The binder, an antibody Fv, covered a largely helical surface of the nitrogen regulatory protein P-II from Sphingomonadaceae. One stretch of this surface offered a tryptophan, several acidic side chains and small hydrophobic residues, while another offered arginines, a leucine and a tyrosine. All structures and binding effects described here were computed, and would need to be confirmed by experiment.

Target sequence: MSKLVHRKRLEIIADLEMADWLADEAEAVGITHFTIVPTLGGKGVHGRWRNDGIGGQGKCLFLSVTSEARASALIDRIGPLLSDYKIVMDMADVEVLRGDRFQ

Starting Fv sequence: VH: QVQLVQSGAEVKKPGASVKVSCKASGYNFTSRSIEWVRQAPRQGLEWMGEINPAIAFPRLNQKFKDRVTMTRDTSTSTVYMELSSLRSEDTAVYYCARIYASGSFAYWGQGTLVTVSS VL: DIVMTQTPLSLSVTPGQPASISCRSSQSFLDSDASAFLYWYLHKPGQPPQLLIYELSNRKSGVPDRFSGSGSGTDFTLKISRVEAEDVGVYYCMQSLKFPYTFGGGTKVEIK

A model of the two together, with the target as the first chain:
Amino acid sequence: MSKLVHRKRLEIIADLEMADWLADEAEAVGITHFTIVPTLGGKGVHGRWRNDGIGGQGKCLFLSVTSEARASALIDRIGPLLSDYKIVMDMADVEVLRGDRFQ
Amino acid sequence: QVQLVQSGAEVKKPGASVKVSCKASGYNFTSRSIEWVRQAPRQGLEWMGEINPAIAFPRLNQKFKDRVTMTRDTSTSTVYMELSSLRSEDTAVYYCARIYASGSFAYWGQGTLVTVSS
Amino acid sequence: DIVMTQTPLSLSVTPGQPASISCRSSQSFLDSDASAFLYWYLHKPGQPPQLLIYELSNRKSGVPDRFSGSGSGTDFTLKISRVEAEDVGVYYCMQSLKFPYTFGGGTKVEIK
């Protein structure tokens, strides 16, 4: 019978062209399971934006559920870059239904 | 196979700078950070910093931040570490190494001896 | 900075006998996932350092099974069940939990 396990969920919004770099940074701290989603569009402090290819200004959303230690390590790597590269990053405490699948 | 080949030994005077190169081969150069580690005579290993070649982003040990510059040239798959304002205590063997995962350094260059003497 | 303190500083071992090297951190690795940021290297004279143990307890490919790593919290141990002549060198623990990455001061292993 699977039980709920406490983990951290990372969400990172960055320019779409940074997606491969985000994947590589995650792997550098042992985060090997994540999903990167292209976005349709959004609104921020500088107004609306769309991921329609016309302006070349699309963004992606990086999602991963991982341990606190790995999440903290990734935050330490990317945190200094947030303002310079327009990265938005947040973390939440979550419970996941996981047998013994966490590695 | 992954190889890291470093530039040759250097002899420098105090106050000068040294630039050590580390040429990578056998993998996608931009997919992993390169670490710099040194060892002074009769001393332990000391991490100096790393550079991510994809965006040329260095992460430096605060101890060296004002004296070390890390750069890369993607056309030659080479990273560089430059240490300025050299002192006699900077005499050391300097290694580059590739991060693998979770901070493990599985692949190492052969080392570059830098001697600082008057 | 997380300080990693190794004991002993040197170790003289009769061939075939066990050896144990301790590494203590100045900050707790709070759980088993944090402990995965702990590594062991061997630095033999005339060679670059080589990775022995990654993520606390995993032997790198080609490393003999006489090497084992363990630990938690602030206390970590590398054990060599039967020391051989090729094991001579300086052993270092390393942490990558937080920048800057830091090594222990080293433990020199010699054959008696």

Binder residues are marked HC (heavy chain) or LC (light chain), and unmarked residues belong to the target. Numbering runs sequentially along each chain and follows no antibody convention.

The first candidate combined HC Asn52Val and HC Ile55Leu in CDR-H2. The asparagine had hydrogen-bonded to target Glu25, and the isoleucine had rested against Trp21. Together the changes left the predicted interaction essentially unaltered, and the starting design was retained. The valine only grazed Trp21 and Glu25, while the leucine reached Trp21, Leu81 and Tyr85, so wider packing may have offset the lost hydrogen bond.

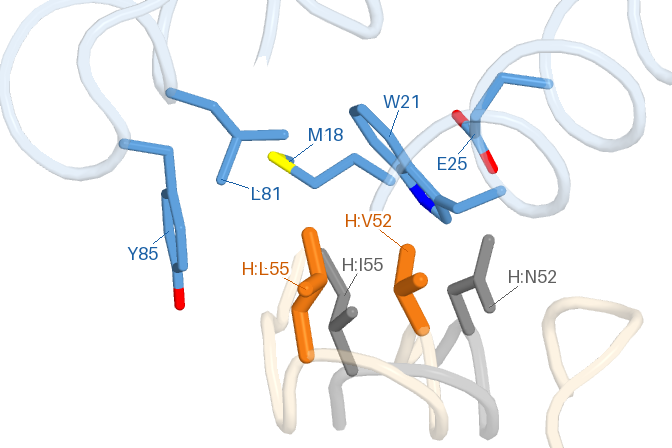
HC Asn52Val and HC Ile55Leu near target Trp21, Glu25, Leu81 and Tyr85, with old side chains in gray, new ones in orange and target residues in blue. Here and below, any dashes link polar atoms that lie close in one sampled model; the description keeps to bonds found in a majority of the models.

The next candidate paired HC Asn52Ser with LC Tyr101Pro in CDR-L3, replacing hydrogen-bond partners of Glu25 and Arg77, respectively. The calculation placed it far below the starting design. No reliable bound structure emerged. Proline cannot supply tyrosine's hydroxyl and might distort the loop, but this pair alone could not show which change was responsible.

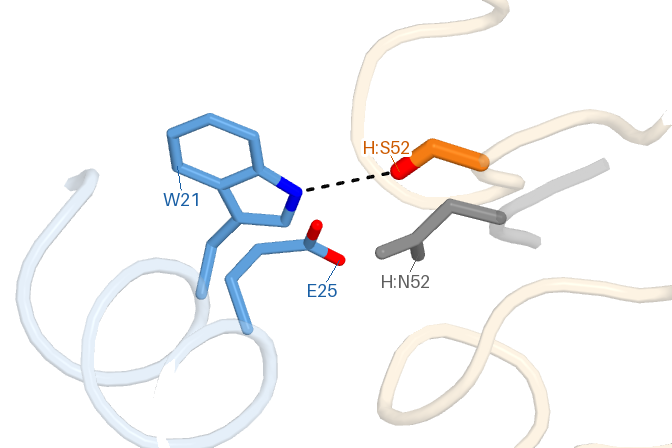
HC Asn52Ser beside target Trp21 and Glu25.

HC Ile55Pro replaced the isoleucine lying against Trp21. It probably made no real difference to predicted affinity and was set aside. The proline touched both Trp21 and Tyr85, while HC Asn52 lost its hydrogen bond to Glu25, suggesting an even trade.

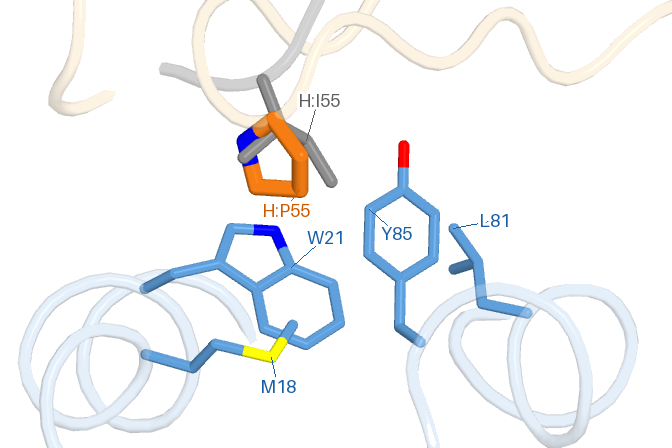
HC Ile55Pro with target Met18, Trp21, Leu81 and Tyr85.

HC Phe57Leu and LC Asp33Asn altered a CDR-H2 contact with Leu81 and a CDR-L1 contact with Ser67. This variant was expected to bind far less tightly than the starting design. It could not be placed on the target with confidence, leaving unclear whether the missing ring, the missing charge or both mattered.

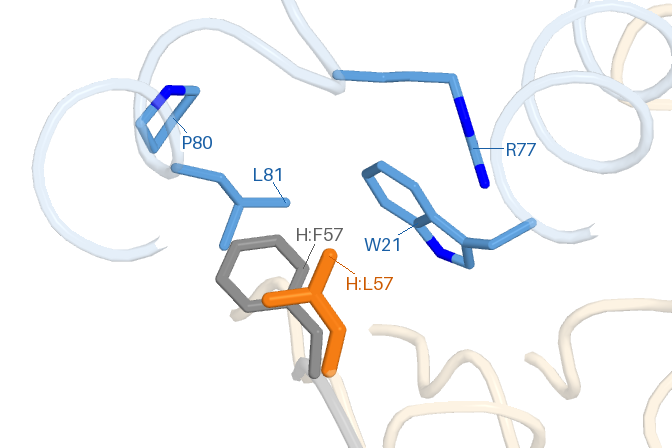
HC Phe57Leu, overlaid on the earlier design's pose, with target Trp21, Arg77, Pro80 and Leu81.

HC Ser33Glu changed a CDR-H1 serine that had only brushed Glu25 and Arg77. The computed outcome was a large loss relative to the starting design. The model yielded no dependable contacts, although a longer, acidic side chain could plausibly have crowded the site or repelled Glu25.

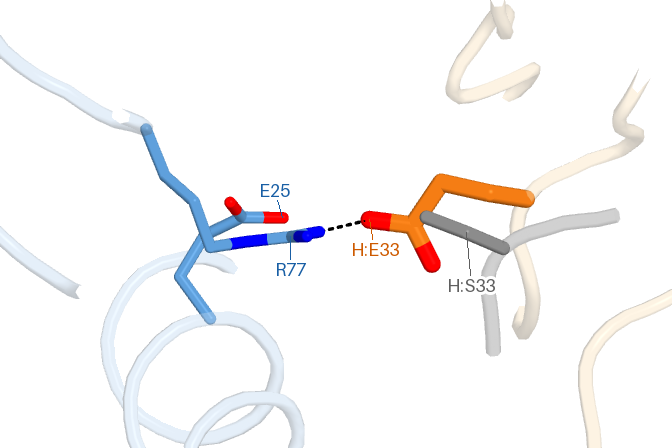
HC Ser33Glu near target Glu25 and Arg77.

HC Asn52Ser was then made alone, again removing the amide that bonded to Glu25. It strengthened the predicted interaction, giving a new best design so far. The serine hydrogen-bonded to Trp21 instead, perhaps a better geometric match for a short polar side chain. This also pointed to LC Tyr101Pro as the likely cause of the loss when the two were paired.

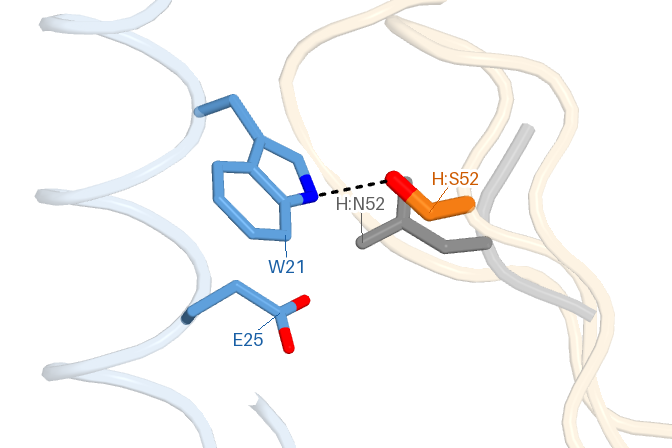
HC Asn52Ser with target Trp21 and Glu25.

On this background, HC Ser102Ile replaced a CDR-H3 serine that skimmed the target from Glu27 to Gly30. The prediction put it level with the best design so far, and it was not kept. The isoleucine formed a backbone hydrogen bond with Ala28 and lay against Ala28, Val29 and Arg77. HC Ala101 also met Ala28, but LC Phe37 lost contact with Val29, possibly cancelling the gains.

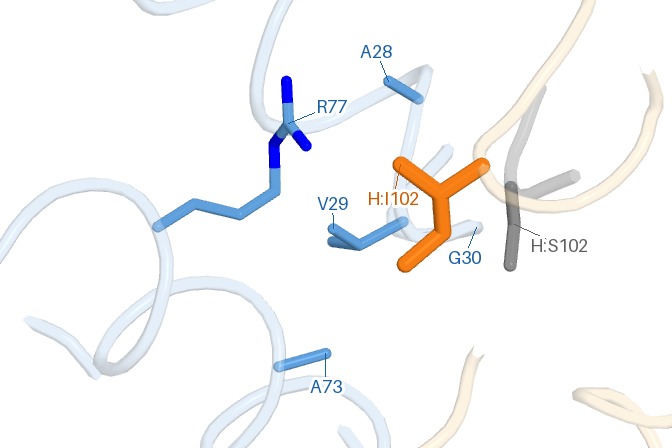
HC Ser102Ile among target Ala28, Val29, Gly30, Ala73 and Arg77.

LC Phe99Ile removed a CDR-L3 ring that had leaned on Arg77. The model indicated a probable loss of affinity. The isoleucine still touched Arg77 and added a backbone hydrogen bond to Asp76, but LC Asp33 lost a salt bridge with Arg70. A flat aromatic face may suit arginine better than a branched side chain does.

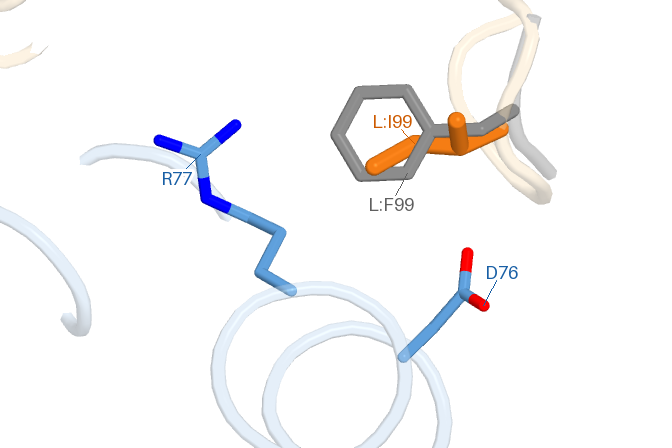
LC Phe99Ile beside target Asp76 and Arg77.

HC Phe57Met exchanged the ring against Leu81 for a flexible chain. The variant was predicted to bind less tightly than the best design so far. Methionine reached Trp21, Leu81 and Tyr85, while HC Ile55 lost its contact with Leu81. Touching more residues apparently did not make up for a rigid ring.

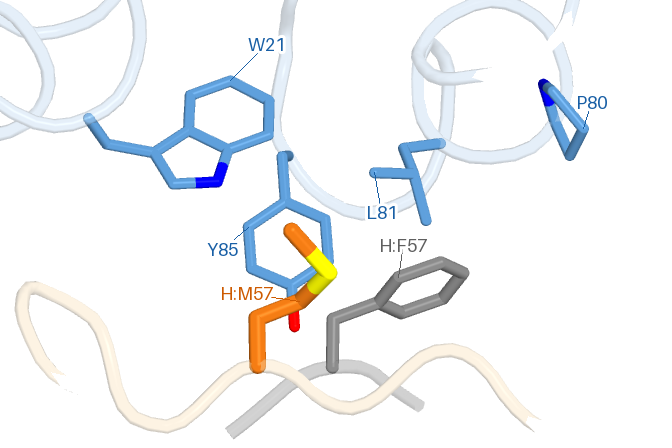
HC Phe57Met with target Trp21, Pro80, Leu81 and Tyr85.

LC Phe37Met made the same exchange in CDR-L1, where the ring had covered Val29, Ala69, Arg70 and Ala73. Against the best design so far, the computed result was a loss. Methionine kept the other contacts but not Val29, although LC Phe99 gained one with Asp76. The ring may have been valuable because it bridged both helical stretches.

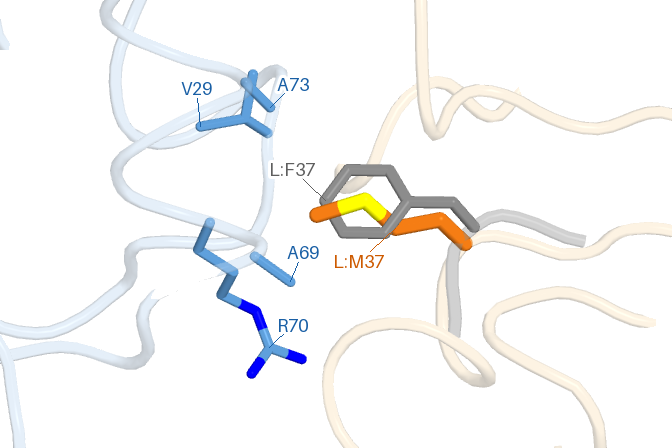
LC Phe37Met with target Val29, Ala69, Arg70 and Ala73.

HC Phe57Leu returned, now with LC Asp33Ser. The phenylalanine had contacted Leu81, and the aspartate had touched Ser67 and paired with Arg70. The combination weakened the modelled interaction. Leucine met Trp21, Leu81 and Tyr85, but the serine found no lasting partner. The HC Ser52 bond to Trp21 and the HC Ile55 contact with Leu81 disappeared, and LC Asp31 approached the similarly charged Glu68. These costs presumably outweighed a new backbone hydrogen bond from LC Phe99 to Asp76, though neither change could be blamed alone.

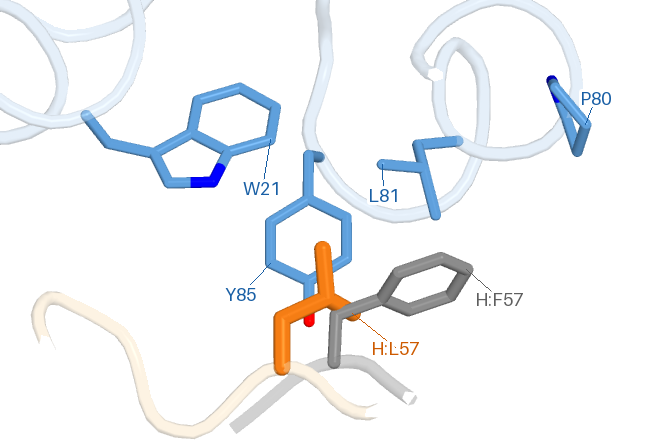
HC Phe57Leu near target Trp21, Pro80, Leu81 and Tyr85.

HC Ile99Trp, in CDR-H3, and LC Phe99Glu replaced residues resting on Ala28 and Arg77, respectively. The calculation ranked the pair far below the best design so far. Its binding geometry was uncertain. Tryptophan may have been too bulky, or glutamate a poor substitute for the ring despite the nearby positive charge.

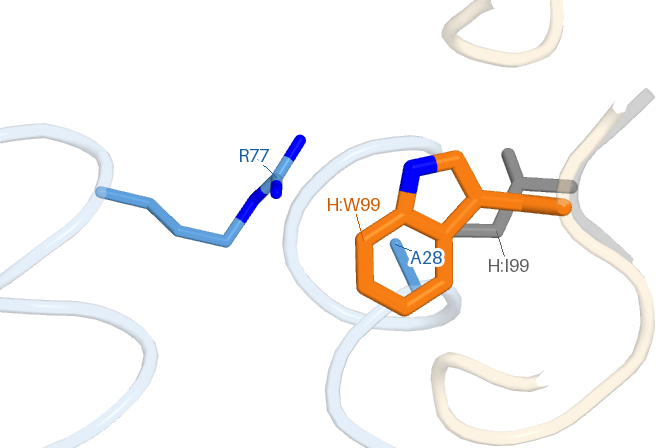
HC Ile99Trp beside target Ala28 and Arg77.

HC Phe57Tyr and HC Tyr100Asp changed the ring on Leu81 and a CDR-H3 residue in glancing contact with Glu27. The model indicated a probable gain in affinity, and both changes were carried forward. The new tyrosine kept the Leu81 contact, and the aspartate only brushed Glu27 and Ala28. Elsewhere, LC Phe99 met Asp76 and HC Ile55 left Leu81. These contacts neither explained the gain nor assigned it to either change.

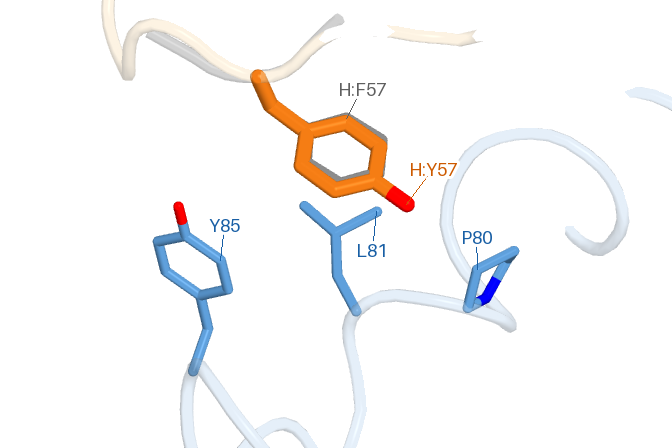
HC Phe57Tyr with target Pro80, Leu81 and Tyr85.

HC Ile99Leu altered a side chain that by then only grazed Ala28 and Arg77. The variant was expected to bind more tightly than the best design so far, and took its place. Leucine settled against Ala28. Since the two side chains are isomers, the benefit probably came from shape, with the branch moved farther from the backbone.

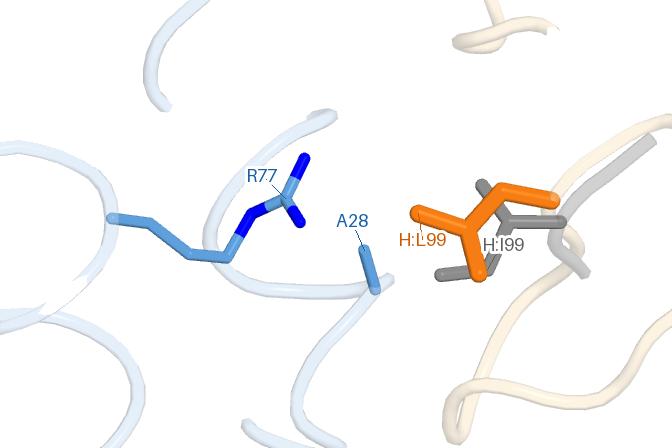
HC Ile99Leu near target Ala28 and Arg77.

LC Phe37Gln put a polar amide where the ring had spanned Val29, Ala69, Arg70 and Ala73. The predicted outcome was a large loss relative to the best design so far. Glutamine made only faint contact with Val29, Ala69 and Ala73. Together with the methionine result, this suggested that the patch favored a broad hydrophobic partner.

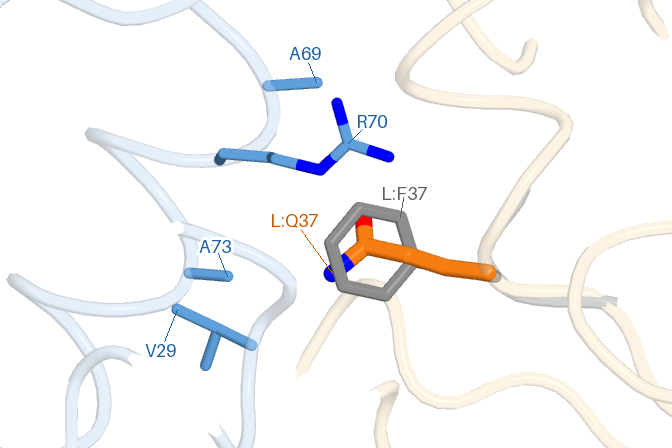
LC Phe37Gln with target Val29, Ala69, Arg70 and Ala73.

HC Arg59Lys changed a CDR-H2 arginine that formed a salt bridge with Glu25 and, despite their like charges, lay against Arg77 and hydrogen-bonded to its backbone. The change weakened the predicted interaction. Lysine preserved the salt bridge and packing but lost the hydrogen bond, and HC Glu50 came close to the acidic Glu25. New contacts of HC Tyr57 with Tyr85 and LC Phe99 with Asp76 did not compensate. The guanidinium group therefore seemed to contribute more than charge.

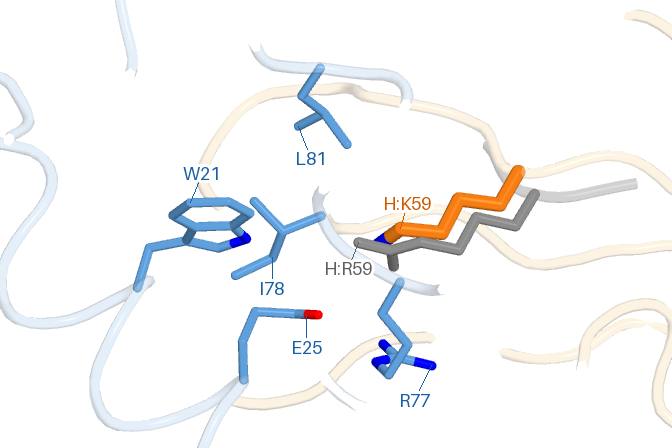
HC Arg59Lys among target Trp21, Glu25, Arg77, Ile78 and Leu81.

HC Leu99Thr replaced the leucine seated on Ala28. The calculation pointed to a probable drop in affinity, so leucine stayed. Threonine made no persistent contact with the target, presumably being too short and polar to fill the space.

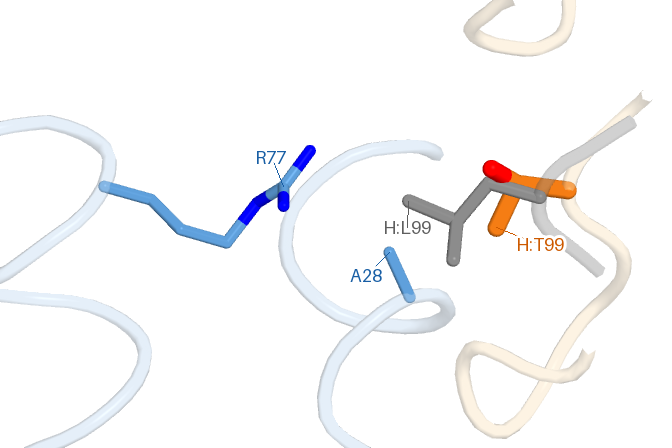
HC Leu99Thr beside target Ala28 and Arg77.

HC Ser102Phe enlarged a residue whose backbone now hydrogen-bonded to that of Glu27. The variant was predicted to bind about as well as the best design so far and was not adopted. Phenylalanine kept that bond and touched Gly30 and Thr32. HC Ala101 met Glu27, and LC Glu55 replaced LC Asp33 as the salt-bridge partner of Arg70. As with isoleucine here, extra side-chain contact appeared to add little.

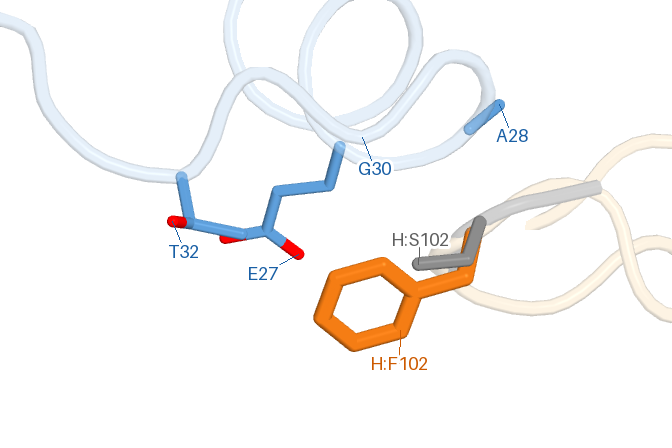
HC Ser102Phe with target Glu27, Ala28, Gly30 and Thr32.

The best design overall carried HC Asn52Ser, HC Phe57Tyr, HC Ile99Leu and HC Tyr100Asp, with the light chain unchanged. Its predicted binding was far better than that of the starting design, and its interface was modelled with confidence.

Final Fv sequence: VH: QVQLVQSGAEVKKPGASVKVSCKASGYNFTSRSIEWVRQAPRQGLEWMGEISPAIAYPRLNQKFKDRVTMTRDTSTSTVYMELSSLRSEDTAVYYCARLDASGSFAYWGQGTLVTVSS VL: DIVMTQTPLSLSVTPGQPASISCRSSQSFLDSDASAFLYWYLHKPGQPPQLLIYELSNRKSGVPDRFSGSGSGTDFTLKISRVEAEDVGVYYCMQSLKFPYTFGGGTKVEIK

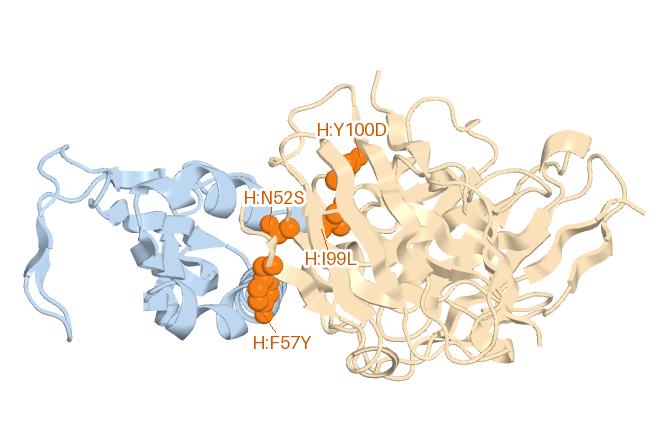
The whole final complex, with the target in pale blue, the binder in pale orange and the side chains that differ from the start as orange spheres.

Taken together, the predictions favored well-shaped hydrophobic contacts around a polar network. They preferred aromatic rings at LC position 37, across Val29, Ala69, Arg70 and Ala73, at LC position 99, against Asp76 and Arg77, and at HC position 57, against Leu81. Tyrosine at the last site was tested only together with HC Asp100. Leucine suited HC position 99 over Ala28, and a small hydrogen-bonding serine suited HC position 52 beside Trp21.

In the modelled polar network, HC Arg59 linked Glu25 to the Arg77 backbone, HC Glu50 and LC Tyr101 held Arg77, HC Arg32 paired with Asp24 and Glu27, and LC Asp33 paired with Arg70. Of these, only HC Arg59 was varied on its own. CDR-H3 added backbone hydrogen bonds to Glu27 and Ala28. HC position 102 tolerated larger side chains, and HC position 55 other nonpolar ones, without clear benefit. The predictions argued against replacing the three rings with flexible, branched or polar side chains, and against lysine at HC position 59, threonine at HC position 99 and glutamate at HC position 33. On the evidence of paired changes, they also disfavored proline at LC position 101 and, less certainly, tryptophan at HC position 99 or removal of the LC Asp33 charge.